# A nanobody against the small subunit of acetolactate synthase

The starting design was a 126-residue nanobody modelled against a strand and a neighbouring helix of the acetolactate synthase small subunit from Alteromonadaceae. All structures and effects on binding described here were predicted by computation, not measured in a laboratory.

Target sequence: MQYQIELHLNNQPAALERVLQVVRYRQFQLEALQMQPQGQDKLTVQLKVSGQQSINILTSQLNKLYDLARLTIQHELPLQATA

Starting nanobody: DVQLVESGGGLVQAGGSLRVSCAASGRTELILSSGWFRQAPGKEREFVAAIDRFGRSIYYADSVKGRFTISRDSAKNTVYLQMNSLKPEDTAVYYCAASNTIYKGIPNRASDYDYWGQGTQVTVSS

Here is the predicted structure of the unmutated complex.
């Protein structure tokens, strides 16, 4: 099953790396990644992930990241690509 | 899609108690936050209570704090609102709401929610 996850993070040096570490550690496949700065101190990250485990294992762990301001989940929606 | 169905509304005497339930079905893994709103005739829908999927954040409107308790049963995909010490001013249609989002902050606006039930009537008589 594929899911789209949108994260709004405080833009700290290792914020994206911590997100990706959670995805890999929980054995989800990363199918797509898009990232946009939001002003000077925020980051929006859009992930497309797939896996056999419950997605709530992943969202629970992502919600524990202290960099996280907002987490949104959707299913079967493609990431919007921007140049 | 996600569907929400409220139940448990009815007529109750002032000072009494009532529990309303919100059963979720469909793609329930998409629900990260749940809440209750209410709307009295001629008034705007107002926030009552909210809970996140993981039980880490629970919020109440000041008007119900200490009398109402929101809880969640993840095995049943059901959210409850236990209403104690009911007053005539609690009379309203109670709406269950759910969101695909966990916010840092109180999710007390109707625009914070993506899915809505049809509502259940609660009437508190003197």
């Amino acid at each position: 099953m594929q899911y789209q996850i949108e994260l709004h993070l405080n833009n700290q040096p290792a914020a994206l790396e911590r997100v990706l570490q959670v995805v890999r550690y929980r054995q989800f496949q990363l199918e797509a990644l898009q990232m946009q700065p939001q002003g000077q101190d925020k980051l929006t990250v859009q992930l497309k992930v797939s896996g056999q485990q419950s997605i709530n294992i992943l969202t629970s762990q992502l919600n524990k990241l202290y960099d996280l301001a907002r987490l949104t989940i959707q299913h079967e929606l493609p990431l919007q690509a921007t140049a | 899609d996600v569907q929400l169905v409220e139940s448990g509304g009815g007529l109750v005497q002032a000072g009494g108690s009532l529990r309303v339930s919100c059963a979720a079905s469909g793609r329930t893994e998409l629900i990260l936050s749940s809440g209750w709103f209410r709307q009295a005739p001629g008034k705007e829908r107002e926030f009552v209570a909210a809970i996140d999927r993981f039980g880490r954040s629970i919020y109440y409107a000041d008007s119900v704090k200490g009398r109402f308790t929101i809880s969640r049963d993840s095995a049943k995909n059901t959210v409850y609102l236990q209403m104690n010490s009911l007053k005539p001013e609690d009379t309203a249609v109670y709406y269950c709401a759910a969101s695909n989002t966990i916010y840092k902050g109180i999710p007390n606006r109707a625009s914070d929610y993506d899915y809505w039930g049809q509502g259940t009537q609660v009437t508190v008589s003197s």

Residues are numbered sequentially along each chain, not by an antibody scheme. The binder's third loop, CDR3, lay along the target strand, where its Asn100, Ile102 and Lys104 made backbone hydrogen bonds with target Ile73, Leu71 and Ala69, respectively. In CDR1, Arg27 and Glu29 hydrogen-bonded to target Tyr3, while Leu30 nestled among target Tyr3, Ile73, Gln74 and His75. CDR2 faced the helix, its Phe54 resting on target Thr59 and Ser60.

Each step mutated the best design so far, called the incumbent.

## CDR3 at the end of the target helix

Step 1. Under Lys104Arg and Ile106Pro, the interface was predicted to become stronger, and both mutations were carried forward. Lysine had engaged only target Ala69. Arginine kept those contacts, packed against target Leu68, and hydrogen-bonded to the side chain of target Asn63 and the backbones of Asn63, Leu65 and Leu68. Its guanidinium group can donate to several carbonyls at once, which suits the end of a helix. Elsewhere, binder Arg56 lost a hydrogen bond to target Ser60 but also its closeness to the positive target Lys64. Position 106 made no lasting contact, so arginine was the likelier contributor, although proline may have stiffened the loop.

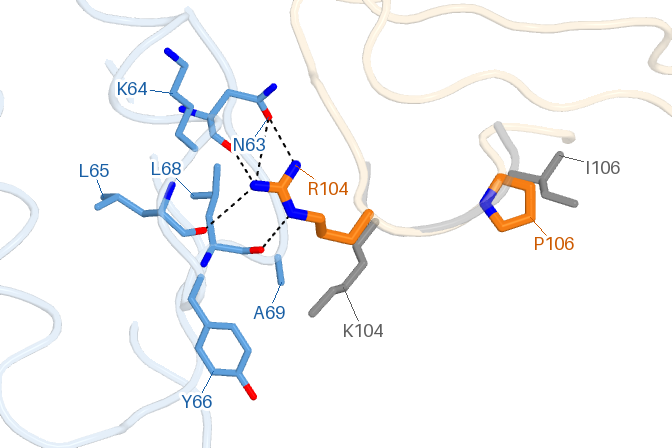
Lys104Arg and Ile106Pro near target Asn63, Leu65, Leu68 and Ala69, with old side chains gray, new ones orange and target residues blue. Throughout, dashed lines are the polar contacts of just the one model drawn; the text follows the consensus of the predictions, so the two can differ.

## CDR1 and CDR2 across the strand and helix

Step 2. When Leu30Tyr, Leu32Ala and Arg53Trp were introduced, predicted binding was greatly weakened, and the incumbent stayed. The binder's Leu30 had occupied the patch beside target Tyr3, its Leu32 had leaned on target Ile73, and its Arg53 had hydrogen-bonded to target Asn56. The variant could not be placed reliably, so its new contacts were unknown.

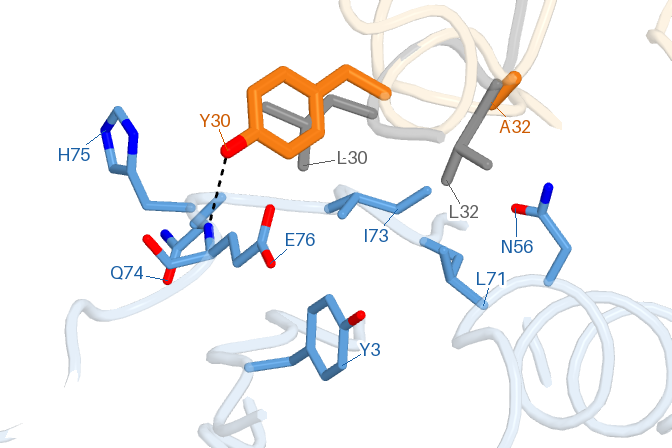
Leu30Tyr and Leu32Ala with target Tyr3, Ile73, Gln74 and His75.

Step 3. The Glu29Ile, Leu30Phe and Asp52Ser variant fell far short of the incumbent in predicted binding. No dependable pose emerged. Isoleucine could not replace the glutamate's hydrogen bond to target Tyr3, and phenylalanine may have crowded the leucine's site. Binder Asp52 had only grazed target Asn63.

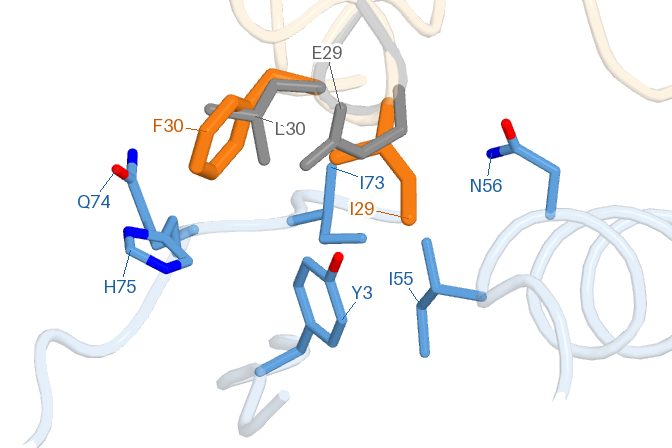
Leu30Phe and Glu29Ile laid onto the earlier pose, beside target Tyr3, Ile55 and Ile73.

## The middle of the interface, around target Asn63

Step 4. For Arg27Lys, Phe54Trp and Ile102Ser, the prediction was, in short, little change in binding, and the incumbent was retained. Lysine still lay against target His75 but lacked arginine's hydrogen bonds to it and to Tyr3. Tryptophan covered target Thr59, Ser60 and Asn63, as phenylalanine had. Serine kept the backbone bond to target Leu71 and exchanged packing on Asn63 for a hydrogen bond. The mutations may each have been tolerated, or their effects may have cancelled.

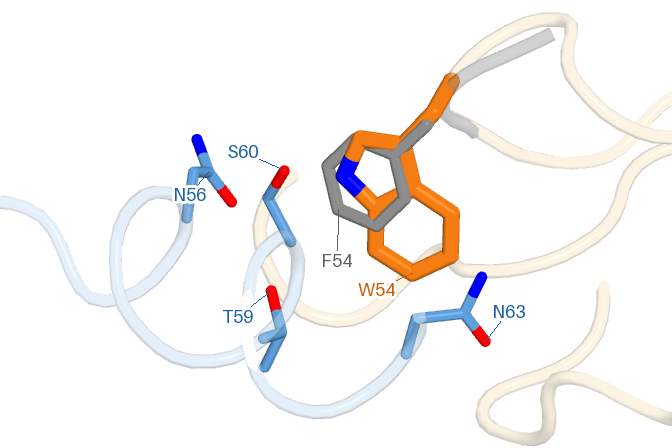
Phe54Trp with target Asn56, Thr59, Ser60 and Asn63.

Step 5. For the modelled complex, Arg27Thr, Asn100Tyr and Ile102Trp were a strongly affinity-reducing change. The binder took a different pose, in which its Thr27 had no steady partner. Its Tyr100 and Trp102 paired with the backbones of target Met35 and Leu33, in place of Ile73 and Leu71. The two large rings may have fitted poorly along the original strand.

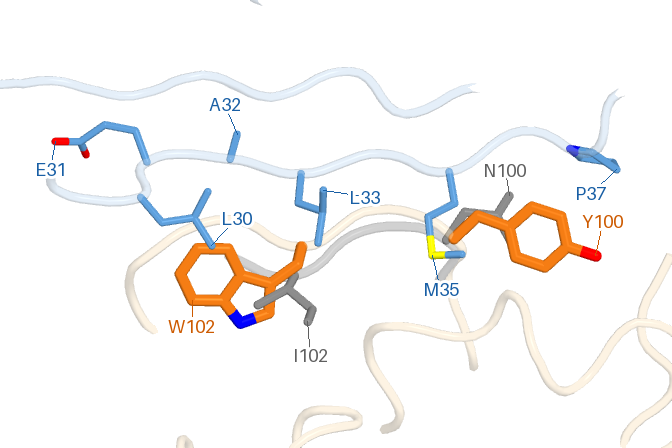
Ile102Trp and Asn100Tyr near target Leu30, Ala32, Leu33 and Met35, with the old binder laid onto the new pose.

Step 6. Under Arg53Ala, Tyr103Gln and Ala110Thr, the computed interface became stronger, and this variant became the incumbent. Alanine gave up arginine's contacts with target Asn56, glutamine only brushed target Arg70 where tyrosine had packed, and position 110 remained out of contact. Binder Asn100 gained a hydrogen bond to the backbone of target Ile73, but other contacts lapsed, including the bond from binder Arg27 to target His75. The contacts did not readily explain the gain.

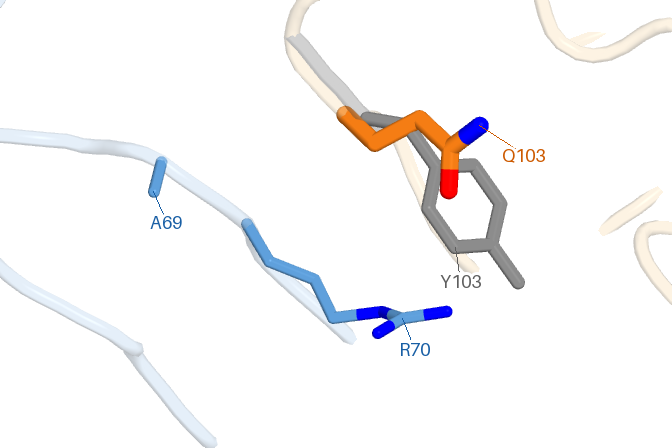
Tyr103Gln beside target Ala69 and Arg70.

Step 7. When Asp52Ser and Ile102Tyr were introduced, modelled binding was much weaker. Serine lost the aspartate's glancing contact with target Asn63. Tyrosine preserved the contacts with target Asn63 and Leu71 and also reached Leu68, so extra contact did not ensure a better design. The ring may have strained the fit, or binder Asp52 may have supported the shape of CDR2.

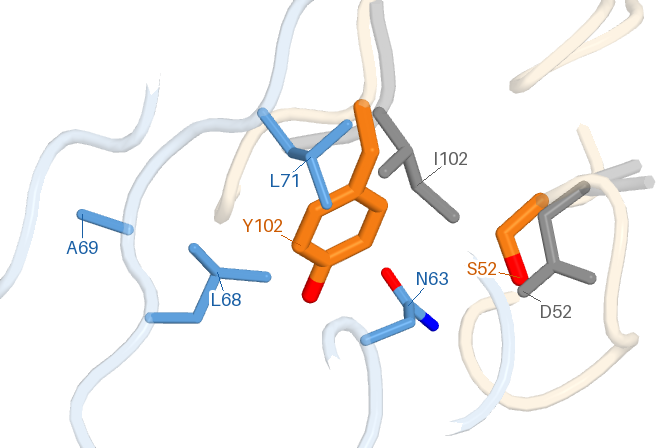
Ile102Tyr and Asp52Ser with target Asn63, Leu68, Ala69 and Leu71.

## The flanks, near target Tyr3 and Lys64

Step 8. The Glu29Tyr, Leu30Ile and Leu32Ile variant was predicted to underperform the incumbent by a wide margin, and its placement was uncertain. It removed the carboxylate that had bonded to target Tyr3 and reshaped both leucines touching target Ile73. Isoleucine branches closer to the backbone than leucine, so equal size need not mean equal fit.

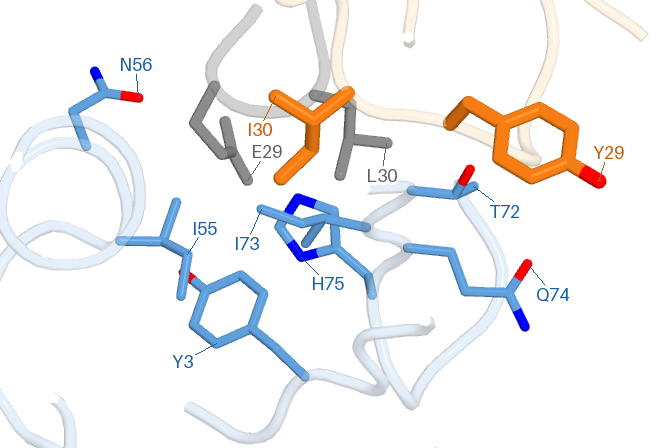
Leu30Ile and Glu29Tyr with target Tyr3, Ile55, Ile73 and His75.

Step 9. For Ser33Thr, Arg56Gly and Pro107Met, the forecast was better binding, and all three were carried forward. None of the new residues held a steady contact, and the old arginine had only skimmed target Asn63 and Lys64. Binder Gln103, however, now packed against target Arg70. Removing a positive charge near target Lys64 may have helped, as may a shift in loop shape, but no mutation was tested alone.

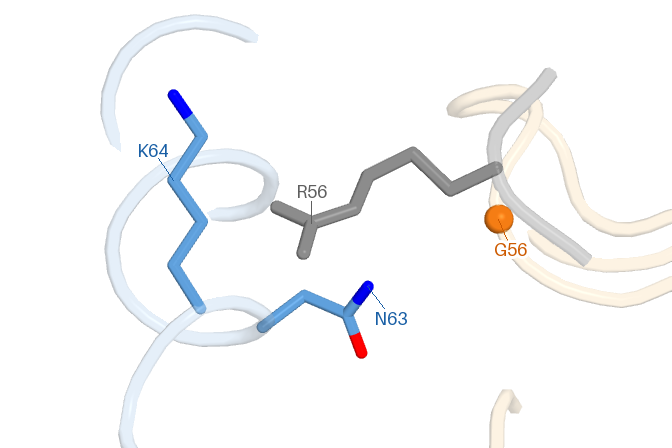
Arg56Gly near target Asn63 and Lys64.

Step 10. In the complex, Glu29Leu with Leu30Ile was computed to reduce affinity. Isoleucine touched the same target residues as the leucine it replaced, whereas position 29 lost its hydrogen bond to target Tyr3 and its packing on Tyr3 and Ile55. Binder Thr28 also took over from Arg27 against target His75. Loss of the glutamate seemed the likelier cause.

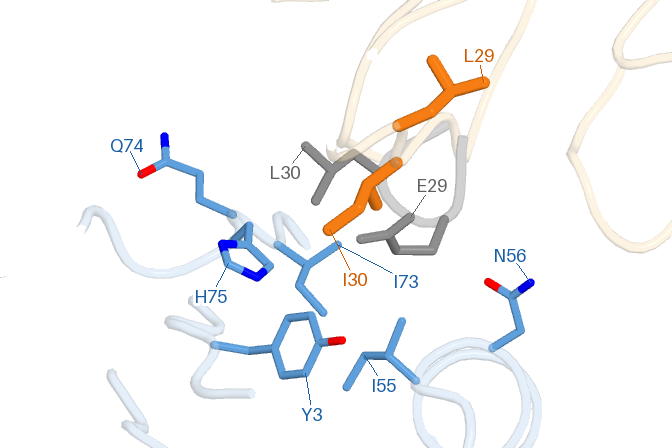
Leu30Ile and Glu29Leu with target Tyr3, Ile55, Ile73 and His75.

## Both ends of the target strand

Step 11. Under Leu30Val, Phe54Asp and Arg104Gly, the interface was expected to become far weaker, and no trustworthy pose was found. Valine shortened the side chain facing target Tyr3, aspartate put a charge where a ring had covered the helix, and glycine removed the side-chain bonds to target Asn63 and Leu68. Any of these could have contributed.

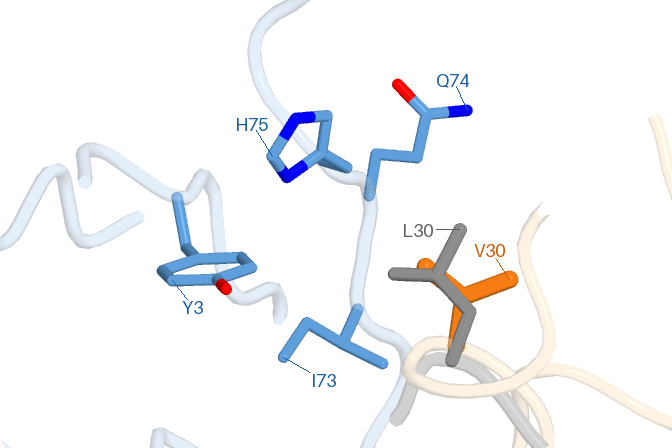
Leu30Val with target Tyr3, Ile73, Gln74 and His75.

Step 12. When Leu30Phe, Asn100Asp and Arg104Ala were introduced, predicted binding fell sharply, again without a reliable pose. Alanine could not supply arginine's side-chain hydrogen bonds. Aspartate would have placed a charge against the hydrophobic target Ile73, and phenylalanine would have added bulk beside it.

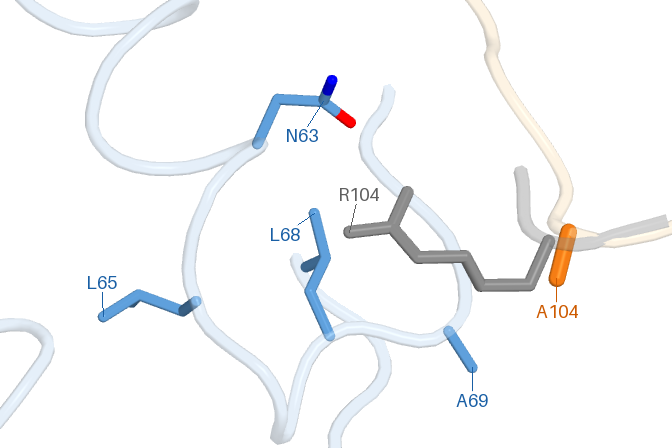
Arg104Ala laid onto the earlier pose, near target Asn63, Leu65, Leu68 and Ala69.

Step 13. The Glu29Gln, Leu30Val and Leu32Phe variant trailed far behind the incumbent in computed binding, and its position was unresolved. Glutamine can still hydrogen-bond, and the other two replacements remained hydrophobic. This suggested that the surface around target Tyr3 and Ile73 was sensitive to exact shape or charge.

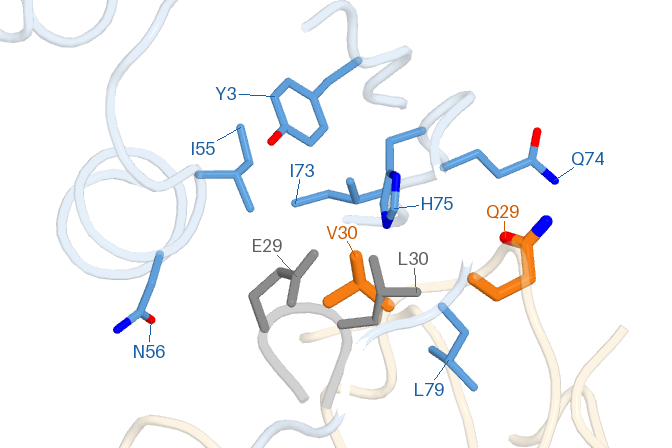
Leu30Val and Glu29Gln with target Tyr3, Ile55, Ile73 and His75.

## The surface around target Arg70

Step 14. For Arg27Gln, Ile102Gln and Gln103Tyr, the prediction was simply much worse binding. The old side chains had engaged target Met1, Tyr3 and His75 from position 27, Asn63 from 102, and Arg70 from 103. No credible pose showed what replaced those contacts. Tyrosine had been accommodated at 103 in the starting design, which cast more suspicion on the other two mutations.

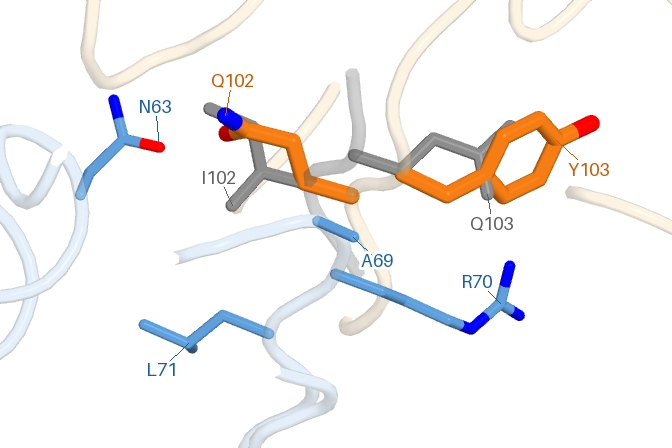
Ile102Gln and Gln103Tyr laid onto the earlier pose, beside target Asn63, Arg70 and Leu71.

Step 15. For the modelled complex, Phe54Tyr, Gly56Arg and Gln103Glu were an affinity-reducing change. Tyrosine kept the ring's packing and added hydrogen bonds to target Thr59 and the Ser60 backbone, while glutamate turned a hydrogen bond with target Arg70 into a salt bridge. The restored arginine, however, lay close to target Lys64. Repulsion there, or the cost of stripping water from the new polar groups, may have outweighed the added bonds.

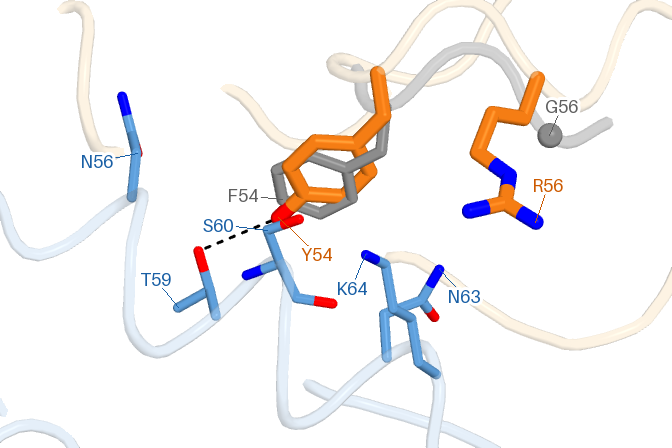
Phe54Tyr and Gly56Arg with target Thr59, Ser60, Asn63 and Lys64.

Step 16. Under Gln103Arg, Pro106Ala and Asn108Asp, the predicted interface became far weaker, and the binder could not be positioned with confidence. Arginine would have faced the like charge of target Arg70, where glutamine had hydrogen-bonded. Binder positions 106 and 108 had made no lasting contact but might have influenced the shape of CDR3.

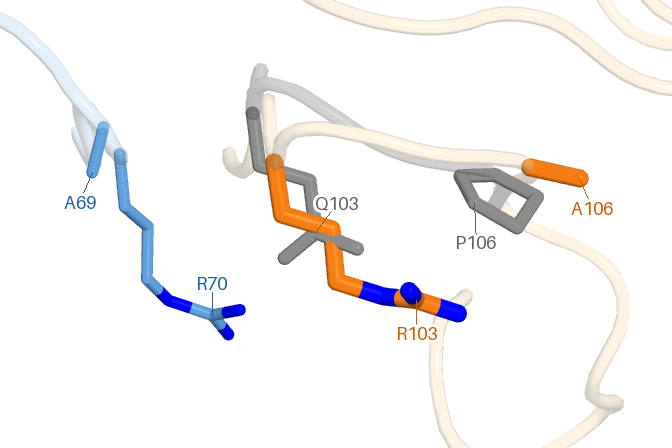
Gln103Arg and Pro106Ala laid onto the earlier pose, with target Ala69 and Arg70.

## The target loop between helix and strand

Step 17. When Arg27Phe, Thr101Ile and Arg104Lys were introduced, binding was predicted to weaken greatly. Phenylalanine kept contact only with target His75, losing Met1 and the bond to Tyr3. Isoleucine packed against target Arg70 and Thr72 but lacked threonine's hydrogen bond to the latter. Lysine bonded to the backbones of target Tyr66 and Leu68 but no longer reached Asn63. Lost hydrogen bonds at all three sites offered a plausible explanation.

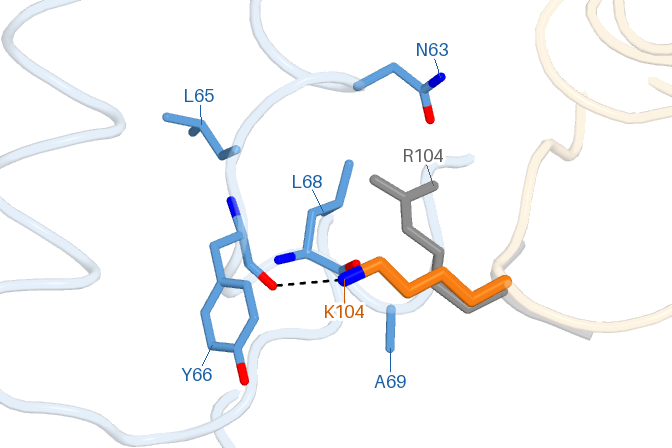
Arg104Lys with target Asn63, Tyr66, Leu68 and Ala69.

Step 18. The Phe54Leu and Arg104Ser variant greatly underperformed the incumbent in predicted binding and yielded no dependable pose. Leucine lacked the flat ring that had covered target Thr59, Ser60 and Asn63, and serine was probably too short to bridge target Asn63 and Leu68.

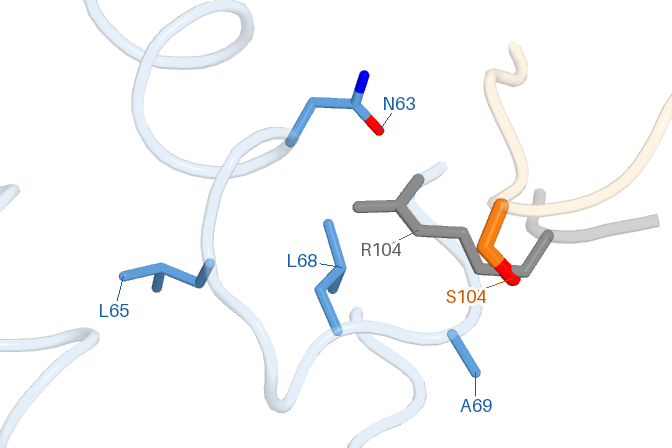
Arg104Ser with target Asn63, Leu65, Leu68 and Ala69.

## The interface as a whole

The best design was the incumbent from step 9, predicted to bind far better than the start and modelled with a confident interface. It carried Ser33Thr, Arg53Ala, Arg56Gly, Tyr103Gln, Lys104Arg, Ile106Pro, Pro107Met and Ala110Thr.

Final nanobody: DVQLVESGGGLVQAGGSLRVSCAASGRTELILTSGWFRQAPGKEREFVAAIDAFGGSIYYADSVKGRFTISRDSAKNTVYLQMNSLKPEDTAVYYCAASNTIQRGPMNRTSDYDYWGQGTQVTVSS

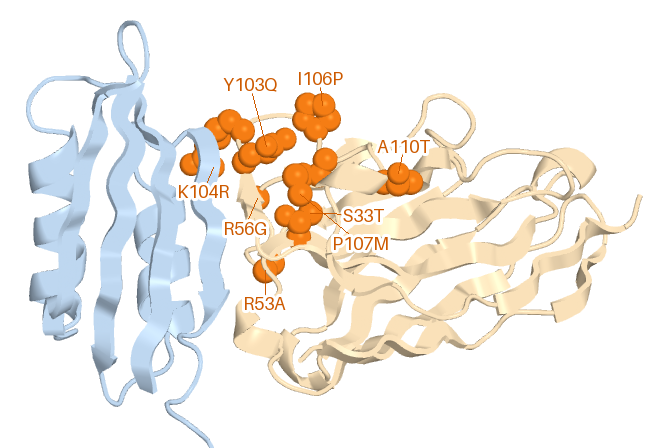
The final complex, with the target pale blue, the binder pale orange and side chains that differ from the start as orange spheres.

Because mutations always came in groups, preferences at single positions remained inferences. The predictions favored a CDR3 whose backbone paired with the target strand at binder positions 100, 102 and 104. Along it, they favored compact side chains in Asn100, Thr101 and Ile102, a neutral polar Gln103 facing target Arg70, and Arg104 donating hydrogen bonds at the helix end. In CDR1, they favored Arg27 and Glu29 bonding to target Tyr3, with Leu30 and Leu32 covering target Ile73. In CDR2, they favored an aromatic ring at 54 and small residues at 53 and 56.

The predictions disfavored every combination that replaced binder Glu29, Leu30 or Arg104, placed a large ring at 102, or introduced a positive charge opposite target Lys64 or Arg70.